Q: Which surface of the target does this antibody Fv cover?

A: It covers a largely helical face of a bacterial plasmid stabilization protein, along with a strand near the N-terminus. Lysines lie among hydrophobic side chains there. The structures and binding outcomes discussed here are all computed, not measured.

Q: Here is the target: MYRIVLSERFQKELKKKIKQDPKLWQKVTKTLKLLSKDINHPSLRLHKLSGRNNWSVSVSKSYRIMINLDNGIIFCVKSGTHEEVY

And the starting antibody: VH: QVQLVQSGAEVKKPGASVKVSCKASGYTFTDYSIHWVRQAPGQGLEWMGYINPNSGNTKYAQNFQDRVTMTRDTSISTAYMELSRLRSDDTAVYYCAREEDILDFLKVFDYWGQGTTVTVSS VL: DIVMSQSPSSLSASVGDRVTITCKSSQSLSRSGYYFENLAWYQQKPGKSPKLLIYWVDVRASGVPDRFSGSGSGTDFTLTISSLQPEDFATYYCQQSSYGYTFGQGTKLEIK

Co-folded model of the target and the binder:
Amino acid sequence: MYRIVLSERFQKELKKKIKQDPKLWQKVTKTLKLLSKDINHPSLRLHKLSGRNNWSVSVSKSYRIMINLDNGIIFCVKSGTHEEVY
Amino acid sequence: QVQLVQSGAEVKKPGASVKVSCKASGYTFTDYSIHWVRQAPGQGLEWMGYINPNSGNTKYAQNFQDRVTMTRDTSISTAYMELSRLRSDDTAVYYCAREEDILDFLKVFDYWGQGTTVTVSS
Amino acid sequence: DIVMSQSPSSLSASVGDRVTITCKSSQSLSRSGYYFENLAWYQQKPGKSPKLLIYWVDVRASGVPDRFSGSGSGTDFTLTISSLQPEDFATYYCQQSSYGYTFGQGTKLEIK
């Protein structure tokens, strides 16, 4: 089971996005709970990104979280649309 | 649709106990803590404690620690709050509320039960 | 052990007024490693359950009108209603959840 850490950048970005779209927080909350239980769950749609141990997971069709995996820790680094994450 | 439906009003004598139920529906019961908050007539909200339905772990406010017990039955998605050695100043509306949280960053009560009136009189 | 003090305890206002309710914590709600401050506002109408209005100091809950806004940091927090509507006459509570769970004593907003 992975431990999740939210970077300060991720926290700031998340708050801004939620202020623009109040429904987003429930989707992000569900995604982070699922991520902590089972990173390989099909609904997360885990995708490898460039760079060492960088991945993305799906919050919704239009919103993803960029994560970095290191020694049993999941660092949530940033989030946003496909263009904002990649 | 998330709902919390509480048991009906109770009238009790001083020294008795009361057990209020809170049945959850519309979500995975074990994923969210259930808090209990009471409100005496004309007064504010007073936090009593919570239960984690997955583990059964509880935390109680200091002034209720010796009189309150919070339990749950996961098979029927129901939380319970029992208050013993009732006094007249325990007359209040008792609410259950679901805590939405994410890694200690959010911690808000997003859904509340309708409340249960408990009247303690001689 | 955090005390939340609201001011005023009650106020009277007219439809269309701008009203401000303050909430002060006995210690800072800021935590190292946490960007968010866990300060929320709830609205409660007579005979009804509380309703979440604002969380993280200044984020409106879903469905809450934009006339409601929050502000503040550290120990001092404010709920503002920019143009009071008939349905806004209620009691308002702040709540901290950074260190345990504590409600303010409430502010009753009445029609003038």

How are residues named?

A: Numbering runs sequentially along each chain, not by an antibody scheme. Binder residues are marked heavy-chain or light-chain; the rest are the target's. Each candidate is built from and compared with the reference, the best design so far.

Q: Heavy-chain D31 forms a salt bridge with K37, and heavy-chain D110 grazes W25. What does heavy-chain D31W/D110E do?

A: It ranks about level with the start, which stays the reference. The tryptophan lies against K33, L34 and K37, with a backbone hydrogen bond to K33, and the glutamate meets W25. Heavy-chain I102 leaves T29 and L32, perhaps cancelling those gains.

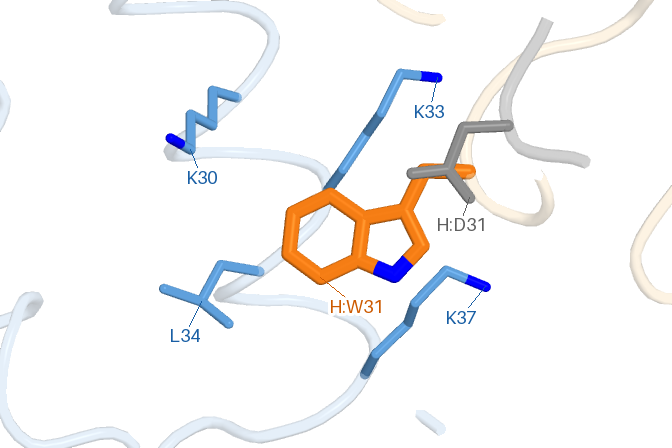
Heavy-chain D31W near K33, L34 and K37, with the old side chain gray, the new one orange and target residues blue. Only one of the repeated predictions is pictured each time, with dashes for its possible hydrogen bonds; the text counts only contacts that most of the models share.

Q: Light-chain Y35 rests against Q11 and K12, with a backbone hydrogen bond to Q11. What about light-chain Y35E?

A: Predicted affinity hardly moves. Glutamate keeps those contacts, so the ring seems dispensable, though the new charge sits near the similarly negative E8.

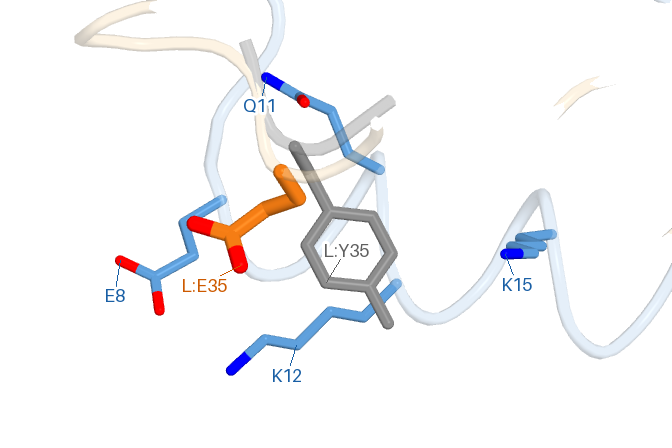
Light-chain Y35E beside E8, Q11, K12 and K15.

Q: And light-chain Y55I, at a framework position touching W25?

A: The ranking is much the same. Isoleucine still reaches W25, apparently an adequate hydrophobic replacement, and light-chain V59 picks up I18.

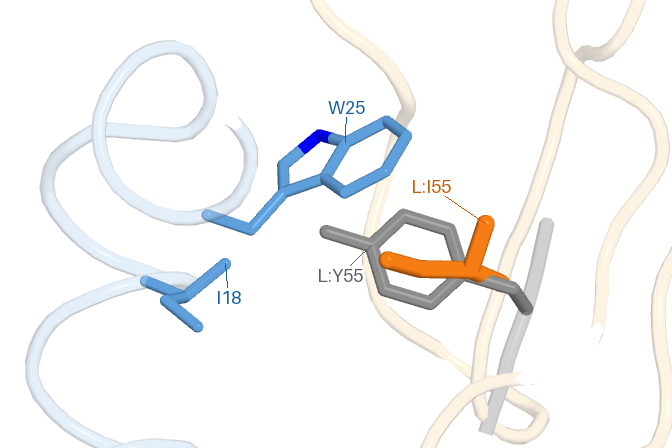
Light-chain Y55I with I18 and W25.

Q: Heavy-chain F105 contacts L6 and Q11, while light-chain D58 forms salt bridges with K15 and K19. How does heavy-chain F105Q with light-chain D58N fare?

A: It ranks lower. Glutamine keeps only L6, and asparagine offers just a hydrogen bond to K15. Lost aromatic packing, lost charge pairing or both could be responsible.

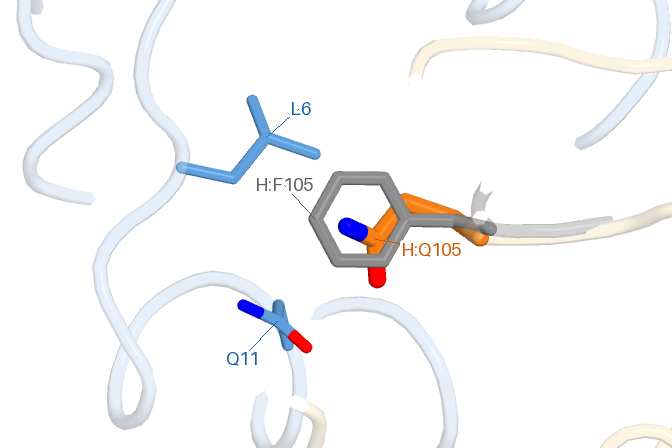
Heavy-chain F105Q with L6 and Q11.

Q: What about heavy-chain Y32Q/L103M? The tyrosine brushes K33, and the leucine sits against I4 and L6.

A: Computed binding is essentially unchanged. Glutamine has no lasting contact, while methionine retains I4, probably preserving enough hydrophobic cover.

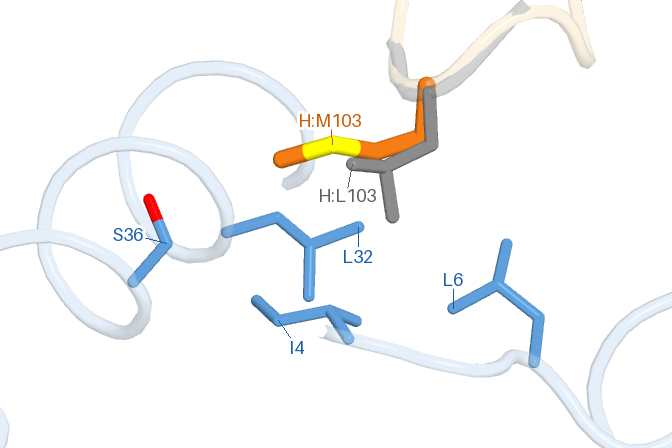
Heavy-chain L103M among I4, L6, L32 and S36.

Q: Suppose that leucine changes through heavy-chain L103K, together with light-chain V59W, where valine touches K15 and K19?

A: This candidate ranks far lower, and no reliable binding pose emerges. A charge among hydrophobic residues or an oversized ring might be to blame, but the effects cannot be separated.

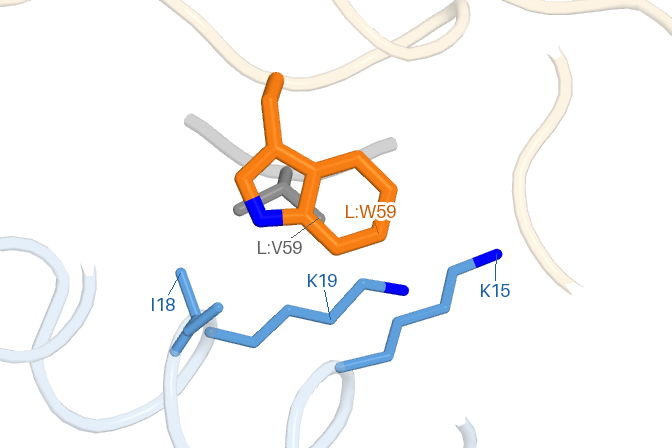
Light-chain V59W with K15, I18 and K19.

Q: Heavy-chain E100 lies along W25 and T29 and pairs with K33. What follows from heavy-chain E100D?

A: Predicted affinity holds steady. The shorter acid keeps the salt bridge and hydrogen-bonds to W25, which may offset its reduced packing.

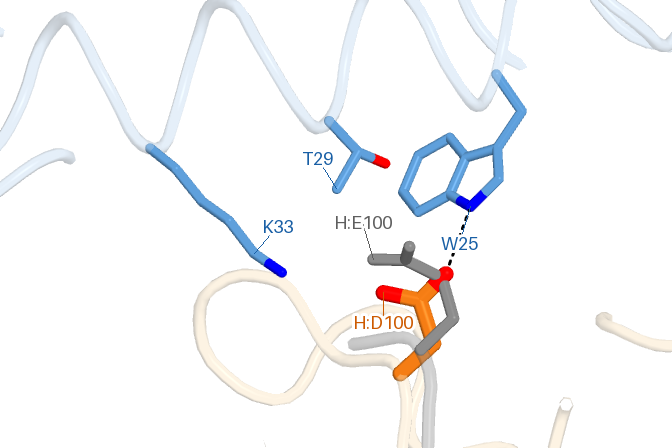
Heavy-chain E100D beside W25, T29 and K33.

Q: And heavy-chain E100I/L103F, replacing that glutamate and the leucine on I4 and L6?

A: It comes out about even. Isoleucine touches only W25, while phenylalanine reaches I4, L32 and K33. New packing may balance the salt bridges lost to K33 and, from light-chain D58, to K19.

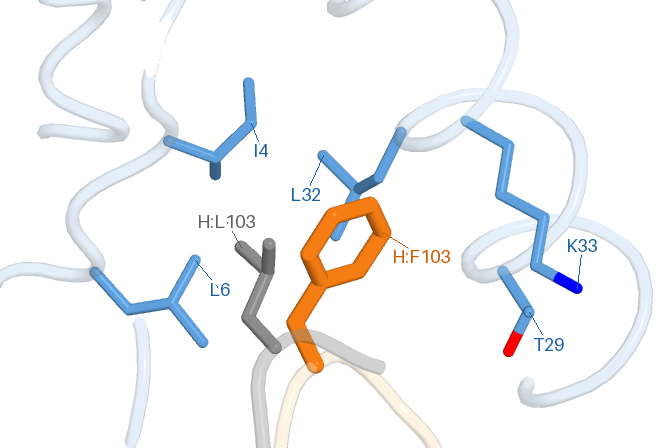
Heavy-chain L103F among I4, L6, T29, L32 and K33.

Q: Heavy-chain D101 skims T29 and K33, and heavy-chain L106 leans on W25. What does heavy-chain D101S/L106I do?

A: It comes out ahead in the prediction and becomes the reference. Serine grazes K33, and isoleucine stays on W25. Backbone hydrogen bonds appear from light-chain G33 to E8 and light-chain F36 to Q11. Removing the acid or changing the branching may reseat the loops; this pair cannot say which.

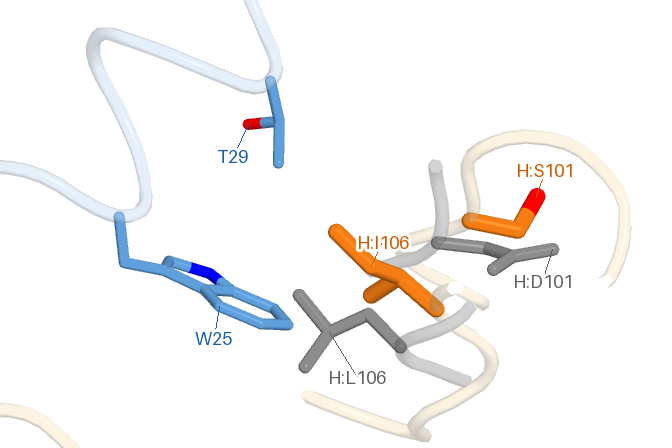
Heavy-chain D101S/L106I with W25 and T29.

Q: Light-chain Y34 has a backbone hydrogen bond to E8. How about light-chain Y34R?

A: The rank scarcely changes. Arginine keeps that bond, plausibly because it needs no particular side chain, though light-chain G33 loses its bond to Q11.

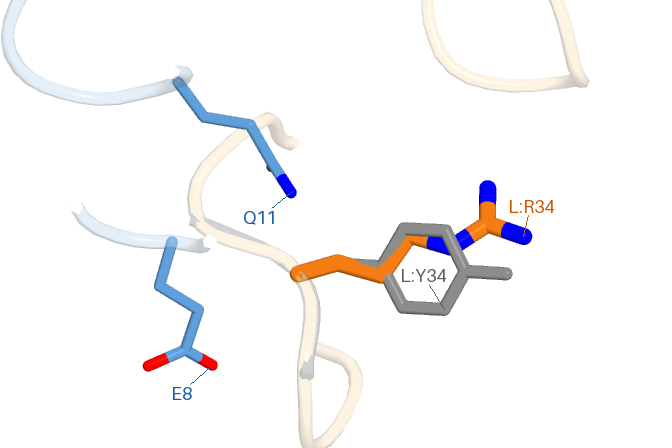
Light-chain Y34R near E8 and Q11.

Q: Light-chain F36 contacts Q11 and K15, with that backbone bond to Q11. What happens with light-chain F36Y?

A: Computed binding stays level, so phenylalanine remains. Tyrosine keeps only the packing against Q11. Gains elsewhere, including heavy-chain L103 on L32 and heavy-chain F105 on L14, may compensate.

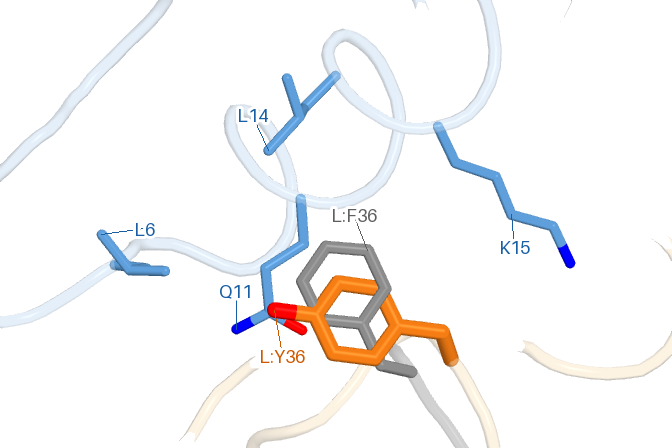
Light-chain F36Y among L6, Q11, L14 and K15.

Q: And heavy-chain F105P, replacing the ring against L6 and Q11?

A: That substitution is predicted to destabilize the complex. Proline holds L6 but loses Q11, as glutamine did, and heavy-chain V108 comes off W25. The aromatic ring's reach probably matters, and proline may also distort the loop.

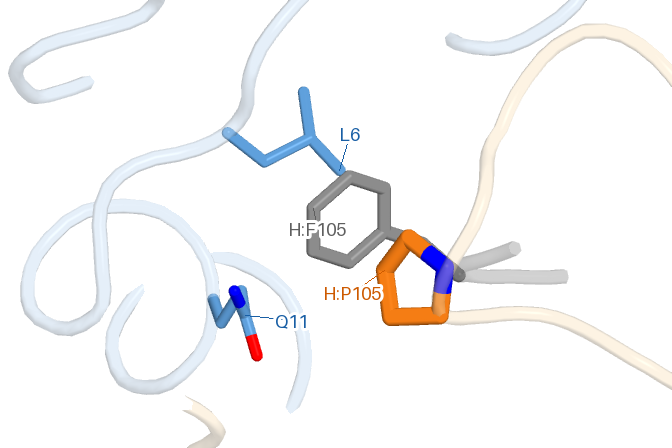
Heavy-chain F105P beside L6 and Q11.

Q: Heavy-chain S101 only brushes K33. What about heavy-chain S101K?

A: Predicted affinity rises, making this the reference. The lysine has no steady target contact, so its effect looks indirect. Heavy-chain I102 gains M1 and heavy-chain L103 gains T29 and L32, while heavy-chain E100 leaves W25 and T29, suggesting that CDR-H3 settles differently.

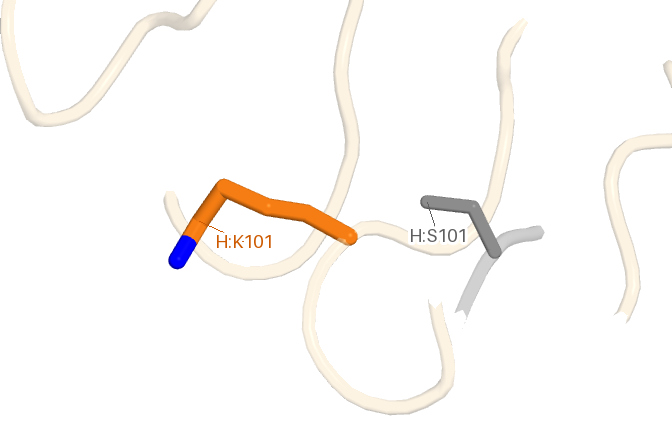
Heavy-chain S101K, with the old binder laid onto the new pose and no target residue close enough to draw.

Q: Light-chain F36 now touches Q11 and retains its backbone bond there. How does light-chain F36E fare?

A: It comes out behind in the prediction. Glutamate forms a salt bridge with K15 but abandons Q11, and the pose shifts, taking heavy-chain I102 off M1. The charge pair apparently cannot repay that disruption.

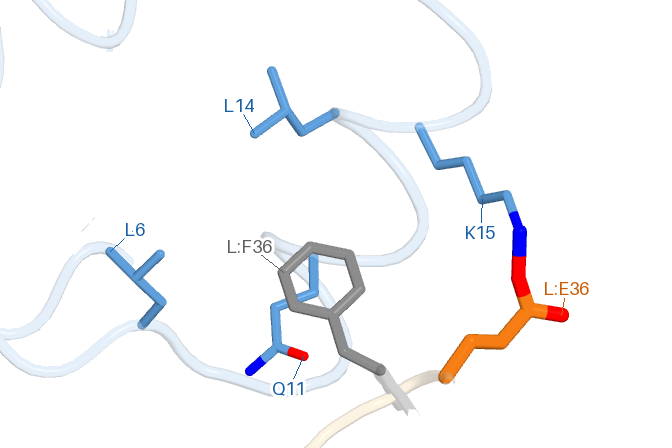
Light-chain F36E with L6, Q11, L14 and K15.

Q: What does light-chain F36Y do in this reference, starting from those same Q11 contacts?

A: Here computed binding goes down. Tyrosine again touches Q11 without the backbone bond, but now heavy-chain E100 loses its K33 salt bridge and heavy-chain I102 loses M1. Since the substitution was neutral earlier, its cost seems to depend on how CDR-H3 sits.

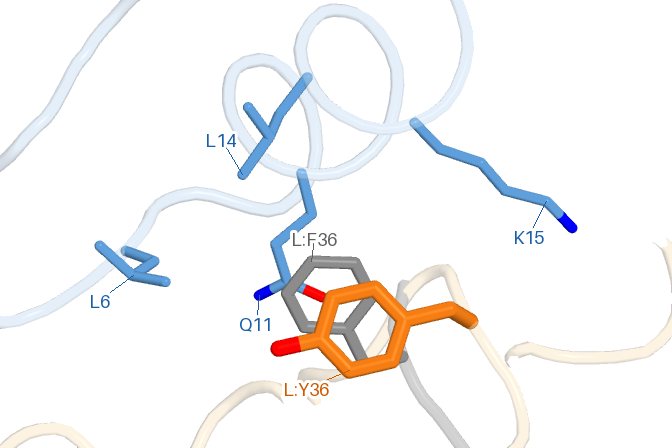
Light-chain F36Y beside L6, Q11, L14 and K15.

Q: Heavy-chain I106 rests on W25. What if heavy-chain I106L restores the leucine?

A: Predicted affinity falls, isolating a benefit of isoleucine in this background. Leucine still meets W25, but light-chain Y55 loses its hydrogen bond to that residue and heavy-chain I102 leaves M1. Isoleucine's branching near the backbone may position its neighbours better.

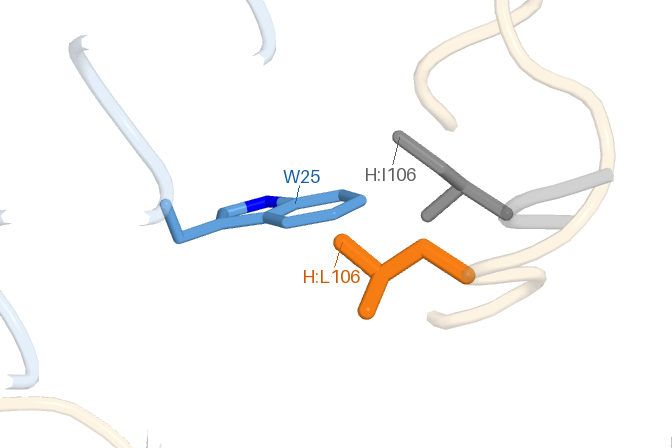
Heavy-chain I106L against W25.

Q: And light-chain S62N, where serine just skims Q26?

A: It ranks alongside the reference. Asparagine finds no lasting partner, so this position is probably peripheral.

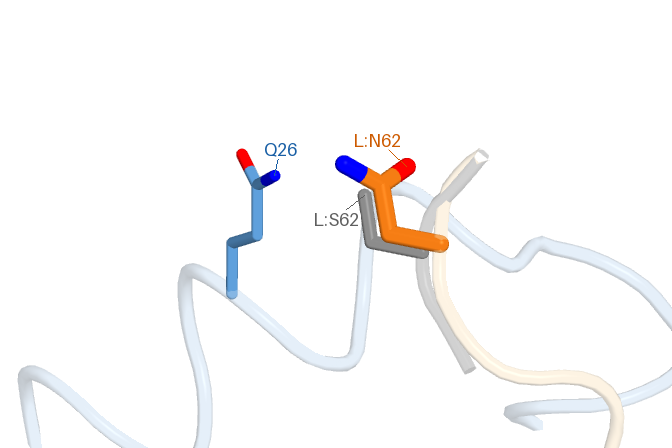
Light-chain S62N near Q26.

Q: Heavy-chain V108 has no steady target contact in this reference. What does heavy-chain V108Y do?

A: It is predicted to stabilize the complex and is carried forward. Tyrosine hydrogen-bonds to W25, probably spanning a gap that valine cannot. Heavy-chain D31 also gains contact with K33, and heavy-chain L103 with I4.

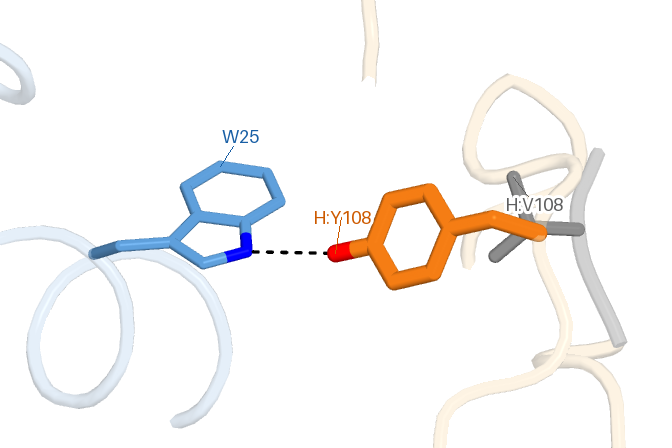
Heavy-chain V108Y beside W25.

Q: Which candidate is best overall?

A: The one carrying heavy-chain D101K/L106I/V108Y, with the light chain unchanged. It ranks far higher than the start, and its interface is predicted with confidence.

Its sequence is: VH: QVQLVQSGAEVKKPGASVKVSCKASGYTFTDYSIHWVRQAPGQGLEWMGYINPNSGNTKYAQNFQDRVTMTRDTSISTAYMELSRLRSDDTAVYYCAREEKILDFIKYFDYWGQGTTVTVSS VL: DIVMSQSPSSLSASVGDRVTITCKSSQSLSRSGYYFENLAWYQQKPGKSPKLLIYWVDVRASGVPDRFSGSGSGTDFTLTISSLQPEDFATYYCQQSSYGYTFGQGTKLEIK

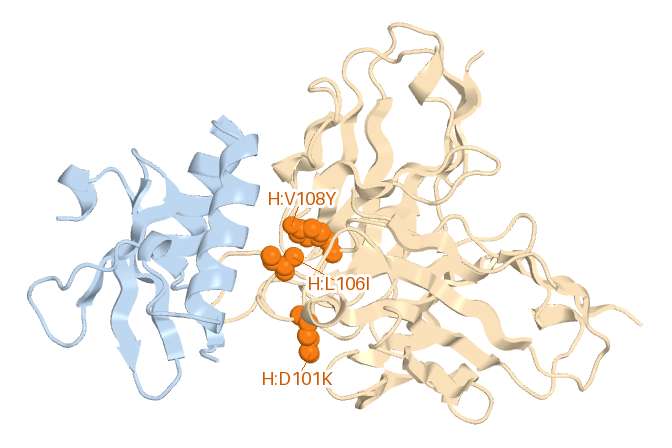
The whole final complex, with the target pale blue, the binder pale orange and side chains that differ from the start as orange spheres.

Q: So what does this target want from a binder?

A: The predictions favor a hydrophobic centre flanked by acids. Heavy-chain L103 covers I4, T29 and L32, while aromatic heavy-chain F105 and light-chain F36 meet at L6. Around W25, they favor branched heavy-chain I106 and a hydrogen-bonding heavy-chain Y108, accompanied by light-chain Y55 and light-chain W56. Heavy-chain K101 is preferred to serine, apparently for its effect on the loop.

Among the acids, heavy-chain D31 pairs with K33 and K37, heavy-chain E100 with K33, heavy-chain D104 with R3, and light-chain D58 with K15 and K19. The first two appear replaceable when new packing accompanies the change.

Q: And what should a design avoid?

A: The predictions disfavor heavy-chain F105P, heavy-chain I106L and light-chain F36E, and even light-chain F36Y once heavy-chain K101 is present. They also disfavor heavy-chain F105Q with light-chain D58N, and especially heavy-chain L103K with light-chain V59W, though those substitutions are judged only as pairs.